User: Which surface does the binder cover on this bacterial DUF3795 domain-containing protein?

Target: MQPVLSRCGYRCDLCLAYKPNVEKTPANQQILSDGWFKYFGFRIEAANIVCDGCMGDHLKLIDLACPVRPCVIEKGLQTCAACDEYVCEKLKERMVIFEEVKQRMRNDIPEDDYYYLIQPYENKRRLNYYKLTGEIIK

Starting 88-residue minibinder: GKVELSTREYNKLTKALYQFLKSKGDEELTERVVRKKVESDIEEANEYIISIVARKYYGDKDLREFLRREFSPEEAEKFIRALEEAAQ

The predicted pose of the binder on its target:
């Protein structure tokens, strides 16, 4: 599967809520429901966890209140990496930084939790790398 | 310092410095630049990158020629002066 870099720098192709990933492994919906609550403090019922990805039109999305997607579209940009106001307050509201998650949890983060629940959403490092190199990393 | 760069100018310069380092085959400094850009706030990363490249390459003829090729004369000279100051 090709990398899918979202408007705010998430990797939709790595997100277990992305529709192709749900279709492949539906049991992961419960992993996300529990994991998002554990690490980010919000709960969506597992049966409702499916997302078409941020880059399409008129889509089912997990984050209906996202301030980033409408902003990036209005400016005619593909991602926040191309914005002169990088990093703005809108983007900060959706930033995930692994070291901050580790500090907040005050515990080691299990390896599987990192790959399923953190890595897809590590947008700061991914956008910074993309701005410098033009390449999309995990 | 005397030279002040906007955020847009910082991003343009650091991207160009990254491309220059790759063209020179300087794998060690390239790795340090990438790591710093990924791990730090953008302002801190930009200042660090300019500083470490300037300390090694300020006097490098290829670097000045690269910048003059990539940017307008006015912009290139501004960036060269910024590197000169950072090499202090």
């Amino acid at each position: 599967m090709q990398p899918v870099l979202s408007r705010c720098g998430y990797r939709c192709d790595l997100c277990l809520a992305y529709k192709p990933n749900v279709e492949k492994t539906p049991a992961n919906q419960q992993i996300l429901s529990d994991g998002w609550f554990k690490y980010f403090g919000f709960r969506i019922e597992a049966a409702n966890i499916v997302c078409d990805g941020c880059m399409g039109d008129h889509l089912k999305l997990i984050d209906l209140a996202c301030p980033v997607r409408p902003c990036v579209i209005e400016k005619g940009l593909q991602t926040c990496a191309a914005c002169d106001e990088y990093v703005c307050e809108k983007l900060k509201e959706r930033m995930v930084i692994f070291e901050e998650v580790k500090q907040r949890m005050r515990n080691d983060i299990p390896e599987d939790d990192y790959y399923y629940l953190i890595q897809p959403y590590e947008n700061k490092r991914r956008l910074n790398y993309y701005k410098l190199t033009g390449e999309i990393i995990k | 310092g005397k030279v002040e760069l906007s955020t847009r100018e910082y991003n343009k310069l650091t991207k160009a410095l990254y491309q220059f380092l790759k063209s020179k085959g300087d794998e060690e400094l390239t790795e340090r630049v990438v790591r710093k850009k990924v791990e730090s706030d953008i302002e801190e990363a930009n200042e660090y990158i300019i500083s470490i490249v300037a300390r090694k390459y300020y006097g490098d003829k290829d670097l000045r020629e690269f910048l003059r090729r990539e940017f307008s004369p006015e912009e290139a000279e501004k960036f060269i002066r910024a590197l000169e100051e950072a090499a202090q």

Model: The site is a helical stretch of the target, comprising K124, R125, N128, Y129, K131, L132 and T133, together with loop residues D84, Y86, V87 and I137. Every structure and binding effect here is computed by a predictive model, not measured. Swapped residues always belong to the binder, and their contact partners to the target.

User: What happens with T14→D and D41→H?

Model: T14 lies in helix 1 and D41 in a loop, with unknown contacts because the starting design has no reliable placement. The pair is predicted to be deleterious. The variant cannot be placed either, so contacts offer no explanation.

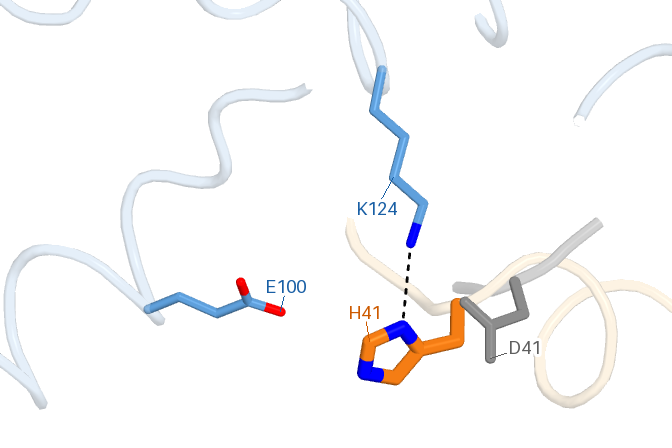
D41→H near target E100 and K124, with the old side chain gray, the new one orange and target residues blue. Dashes in these pictures mark polar contacts in a single prediction; the text counts only contacts that most of the models share.

User: And K15→R with V38→M?

Model: K15 in helix 1 and V38 in helix 2 also have unknown contacts. This design is more likely to bind, by the model, and becomes the running best. M38 rests against target R125, Y129 and I137, while R15 grazes the stretch from Y130 to G134. Methionine's long, flexible, nonpolar chain plausibly suits its patch, though neither swap is isolated.

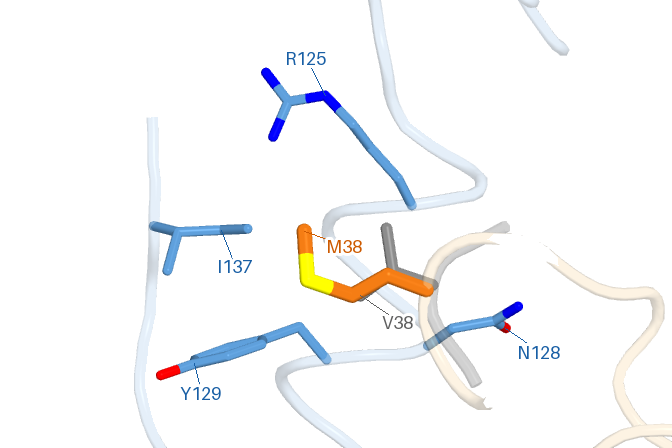
V38→M beside target R125, N128, Y129 and I137.

User: What about R15→G and M38→R?

Model: These replace the grazing arginine and the methionine lying on R125, Y129 and I137. The trial is predicted to be strongly deleterious, and no dependable pose remains. Glycine may loosen helix 1, and arginine may be repelled by target R125.

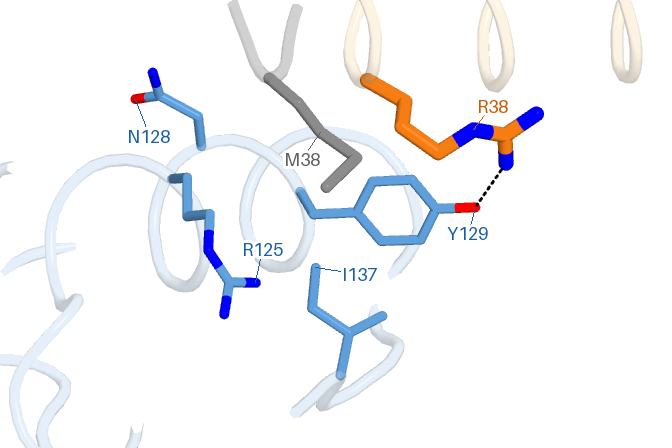
M38→R beside target R125, N128, Y129 and I137.

User: How do V34→H and S40→T fare?

Model: V34 in helix 2 sits against target Y129 and L132, and the backbone of loop residue S40 hydrogen-bonds to N128. By the model, the variant is much less likely to bind. Its placement is uncertain. Histidine may be too bulky or polar there, and branched threonine could distort the loop.

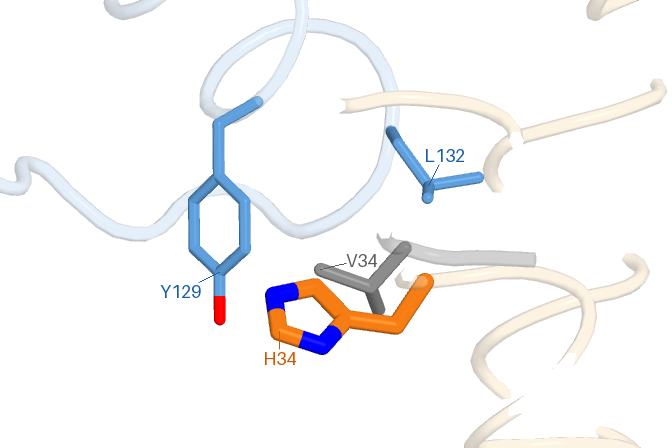
V34→H near target Y129 and L132.

User: What do D41→E and I42→N do?

Model: D41 forms a salt bridge with target K124, and I42 in helix 3 leans on Y86. The swaps are predicted to be deleterious. Both contacts persist, but binder S40 loses its hydrogen bond to N128. The loop may shift, and polar asparagine is probably a poorer partner for an aromatic ring.

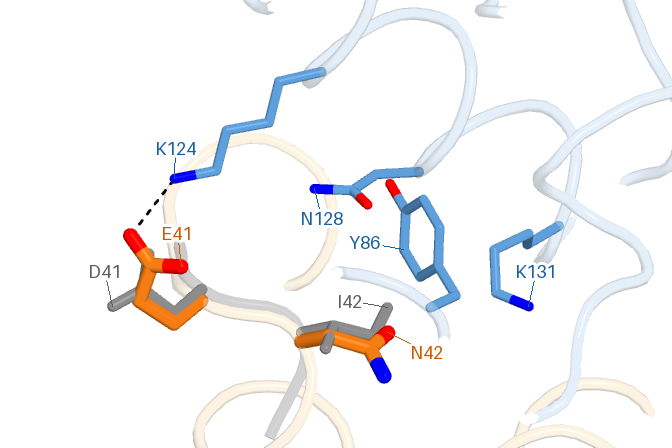
I42→N and D41→E with target Y86, K124, N128 and K131.

User: And R15→M with V33→M?

Model: R15 skims the target around K131, and V33 in helix 2 touches L132. This pair is much less likely to bind, by the model. No reliable pose emerges, leaving the cause unclear.

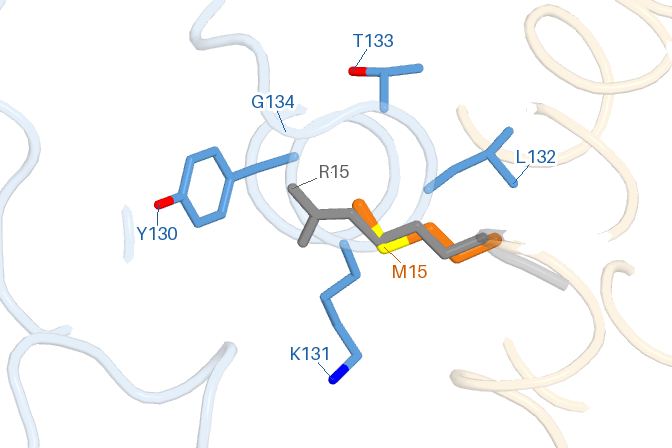
R15→M near target residues Y130 through G134.

User: What comes of R8→K and K37→E?

Model: R8 in helix 1 brushes target D84. K37 in helix 2 lies against N128 and L132, with its backbone hydrogen-bonded to N128. The trial is predicted to be neutral, so the running best stands. E37 keeps those contacts and adds a salt bridge to K131, while K8 forms one with D84. Binder N11 gains contact with K131, but V33 leaves L132. Exposed salt bridges may add little because water competes for the charges.

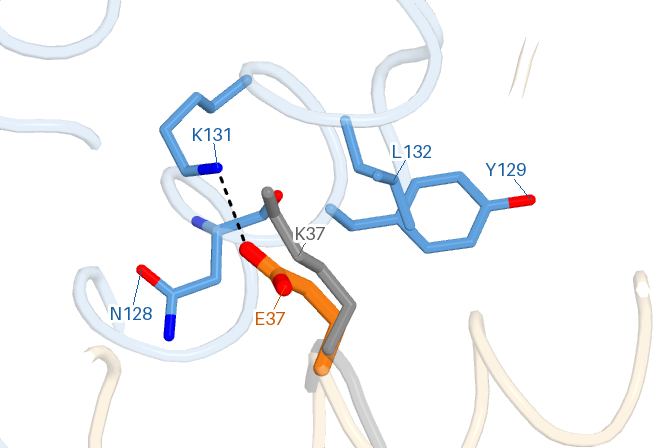
K37→E among target N128, Y129, K131 and L132.

User: How about T14→W and D41→E?

Model: T14 only just reaches target L132, and D41 pairs with K124. The combination is predicted to be strongly deleterious, with no trustworthy placement. Since glutamate keeps the salt bridge in an earlier trial, tryptophan's bulk is a suspect, though unproven.

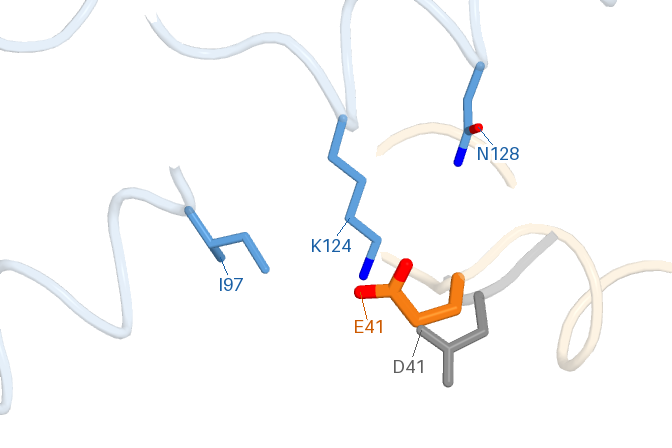
D41→E, overlaid on the earlier design's pose, near target I97, K124 and N128.

User: What about K37→M and I42→F?

Model: K37 contacts target N128 and L132, and I42 contacts Y86. The design is much more likely to bind, by the model, and both swaps join R15 and M38 in the running best. M37 preserves the packing and backbone hydrogen bond, while F42 spans Y86, N128 and K131. Binder R15 now presses against K131 and hydrogen-bonds to its backbone. The broad ring probably fills more space, and methionine removes a positive charge near K131, but their shares cannot be separated.

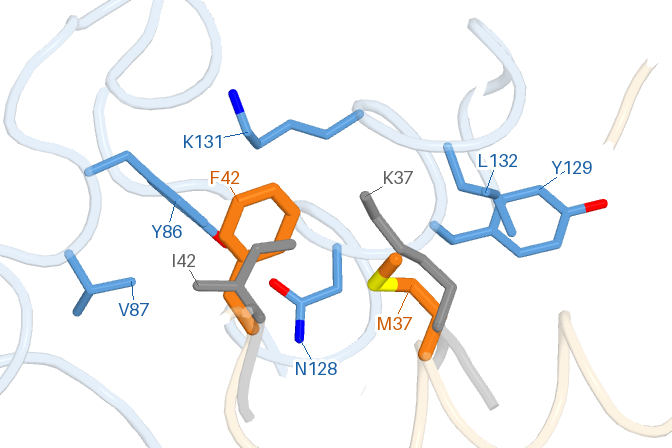
K37→M and I42→F with target Y86, N128, K131 and L132.

User: And S40→H with F42→H?

Model: S40 hydrogen-bonds to target N128, and F42 touches Y86, N128 and K131. These swaps are predicted to be strongly deleterious. H40 makes no lasting contact, H42 meets only Y86 and V87, and binder R15 loses its packing against K131 and L132. The loop may rearrange, and the smaller, more polar ring seems a poor substitute for phenylalanine.

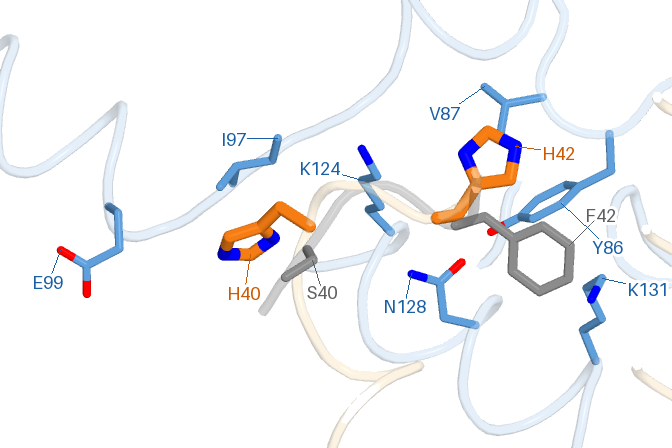
F42→H and S40→H near target Y86, V87, N128 and K131.

User: What follows from R15→W and M38→K?

Model: R15 engages target K131 and L132, while M38 covers R125, Y129 and I137. By the model, this variant is far less likely to bind. It has no settled pose. Like arginine, lysine at 38 would bring positive charge near R125, although tryptophan could also be responsible.

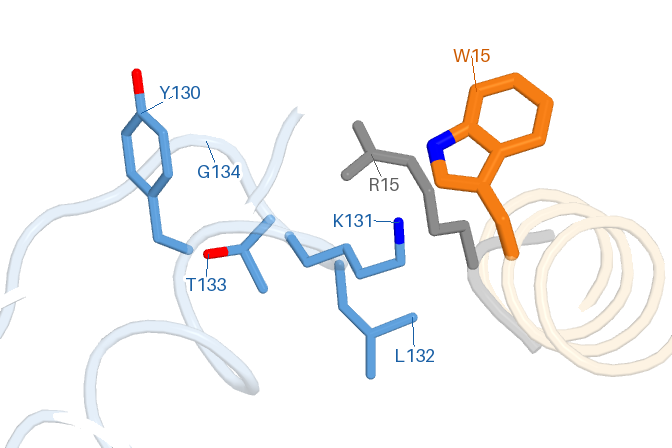
R15→W near target residues Y130 through G134.

User: How do Y18→L and D41→E fare?

Model: Y18 in helix 1 rests on target L132 and T133, and D41 bridges to K124. The pair is predicted to be strongly deleterious, and the binder cannot be placed reliably. Leucine may lack the ring's reach, but glutamate, never tried alone, could contribute.

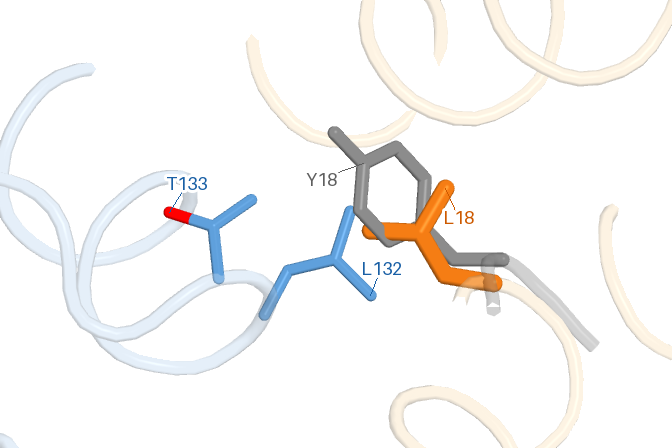
Y18→L beside target L132 and T133.

User: What about T7→Y and S40→W?

Model: T7 in helix 1 lightly touches target Y86, and S40 bonds to N128. The variant is less likely to bind, by the model. Yet Y7 lies against D84 and Y86 and hydrogen-bonds to the Y86 backbone, while W40 keeps the N128 bond. These contacts do not explain the decline.

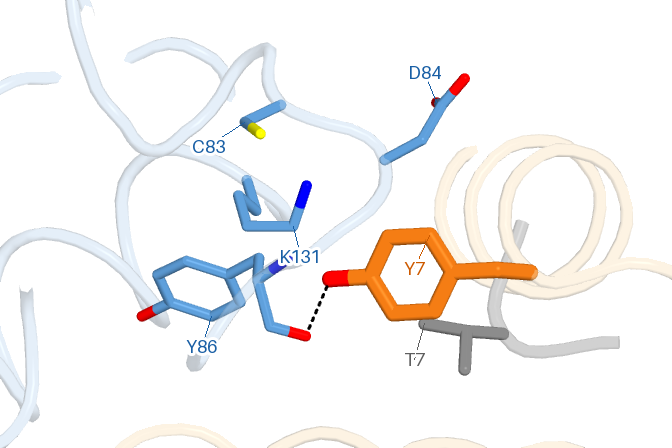
T7→Y near target C83, D84, Y86 and K131.

User: And M38→L with F42→P?

Model: M38 covers target R125, Y129 and I137, and F42 covers Y86, N128 and K131. The trial is predicted to be strongly deleterious. L38 reaches only Y129, and P42 only V87. Binder N11 gains a hydrogen bond to the Y86 backbone, but R15's packing and S40's bond disappear. Leucine probably lacks methionine's reach, while proline removes the aromatic ring and constrains the backbone.

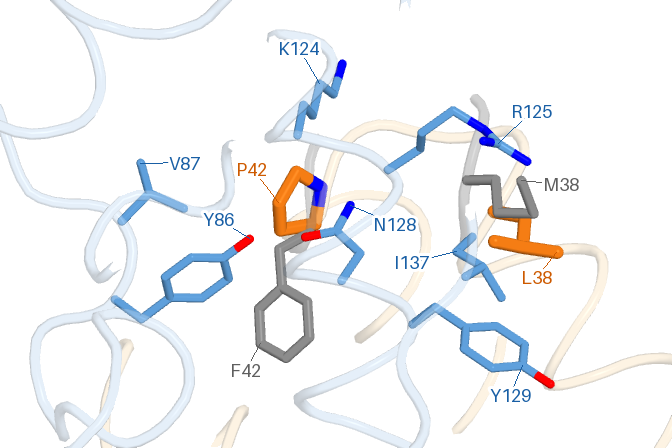
F42→P and M38→L with target Y86, V87, R125, Y129 and I137.

User: What do D41→P and F42→H do?

Model: D41 pairs with target K124, and F42 lies across Y86, N128 and K131. The result is much less likely to bind, by the model. P41 has no stable contact, and H42 keeps only Y86 and K131. Binder T7 and N46 gain hydrogen bonds to D84 and K131 respectively, but S40 loses N128, M38 loses I137, and R15 stops packing against K131. Losing the salt bridge and stiffening the loop may unsettle the neighboring contacts.

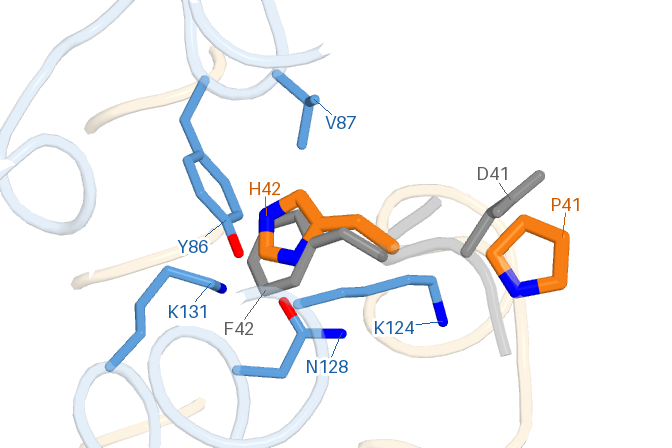
F42→H and D41→P near target Y86, K124, N128 and K131.

User: How about V34→A and E47→R?

Model: V34 now touches target Y129, while E47 in helix 3 has no consistent partner. The pair is predicted to be beneficial and enters the running best. A34 still meets Y129, and R47 has no steady contact. Binder F42 gains V87, while R15 loses its hydrogen bond and packing. A smaller residue at 34 may let the binder settle differently, although the charge reversal could act indirectly.

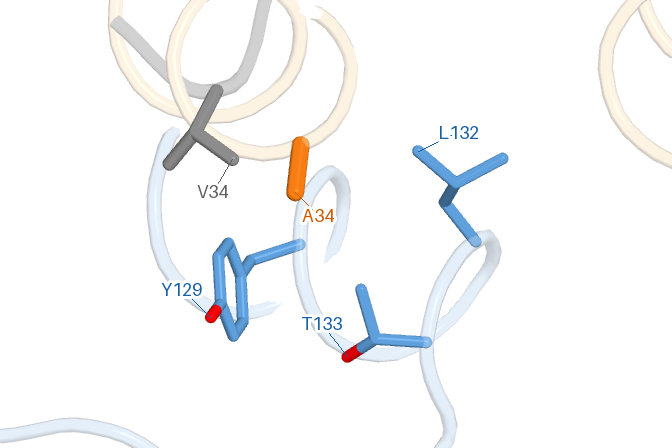
V34→A near target Y129, L132 and T133.

User: And N46→S with K61→P?

Model: Neither N46 in helix 3 nor K61 in helix 4 steadily touches the target. The swaps are predicted to be deleterious. Their replacements make no steady contact either. Binder T7, N11 and I49 gain contacts with E85, D84 and L132 respectively, but M38 loses R125 and F42 loses V87. Proline may disturb helix 4 and shift the interface indirectly.

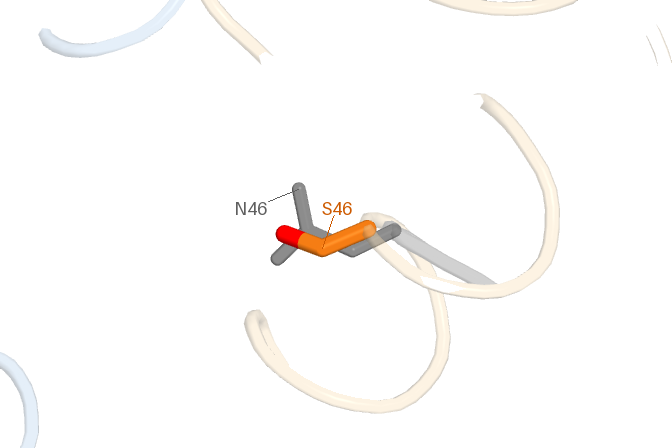
N46→S, with no target residue close enough to draw.

User: Which design is best overall?

Model: It carries K15→R, V34→A, K37→M, V38→M, I42→F and E47→R. By the model, it is far more likely to bind than the start, and its interface is confidently predicted.

Final sequence: GKVELSTREYNKLTRALYQFLKSKGDEELTERVARKMMESDFEEANRYIISIVARKYYGDKDLREFLRREFSPEEAEKFIRALEEAAQ

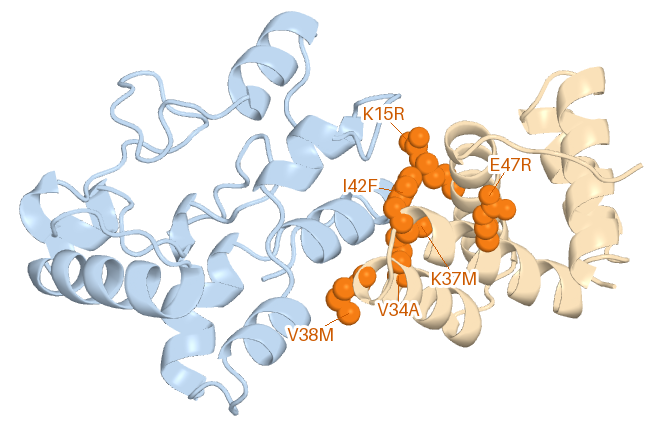
The final complex, with the target pale blue, the binder pale orange and side chains that differ from the start as orange spheres.

User: What does this target want from a binder?

Model: The predictions favor nonpolar and aromatic side chains around the target's helical stretch: methionine at binder position 38 against R125, Y129 and I137, methionine at 37 against N128 and L132, and phenylalanine at 42 across Y86, V87, N128 and K131. Tyrosine at 18 covers L132 and T133, and a small residue at 34 meets Y129. The backbones at 37 and 40 hydrogen-bond to N128, while binder D41 and R8 form salt bridges with K124 and D84. Binder R15 ends up near the like-charged K131, so its value is uncertain.

The predictions disfavor positive charge or shorter reach at 38, polar residues or proline at 42, histidine at 34, and changes to loop residues 40 and 41. Because the swaps come in pairs, these preferences remain inferences, and extra contacts alone do not ensure better predicted binding.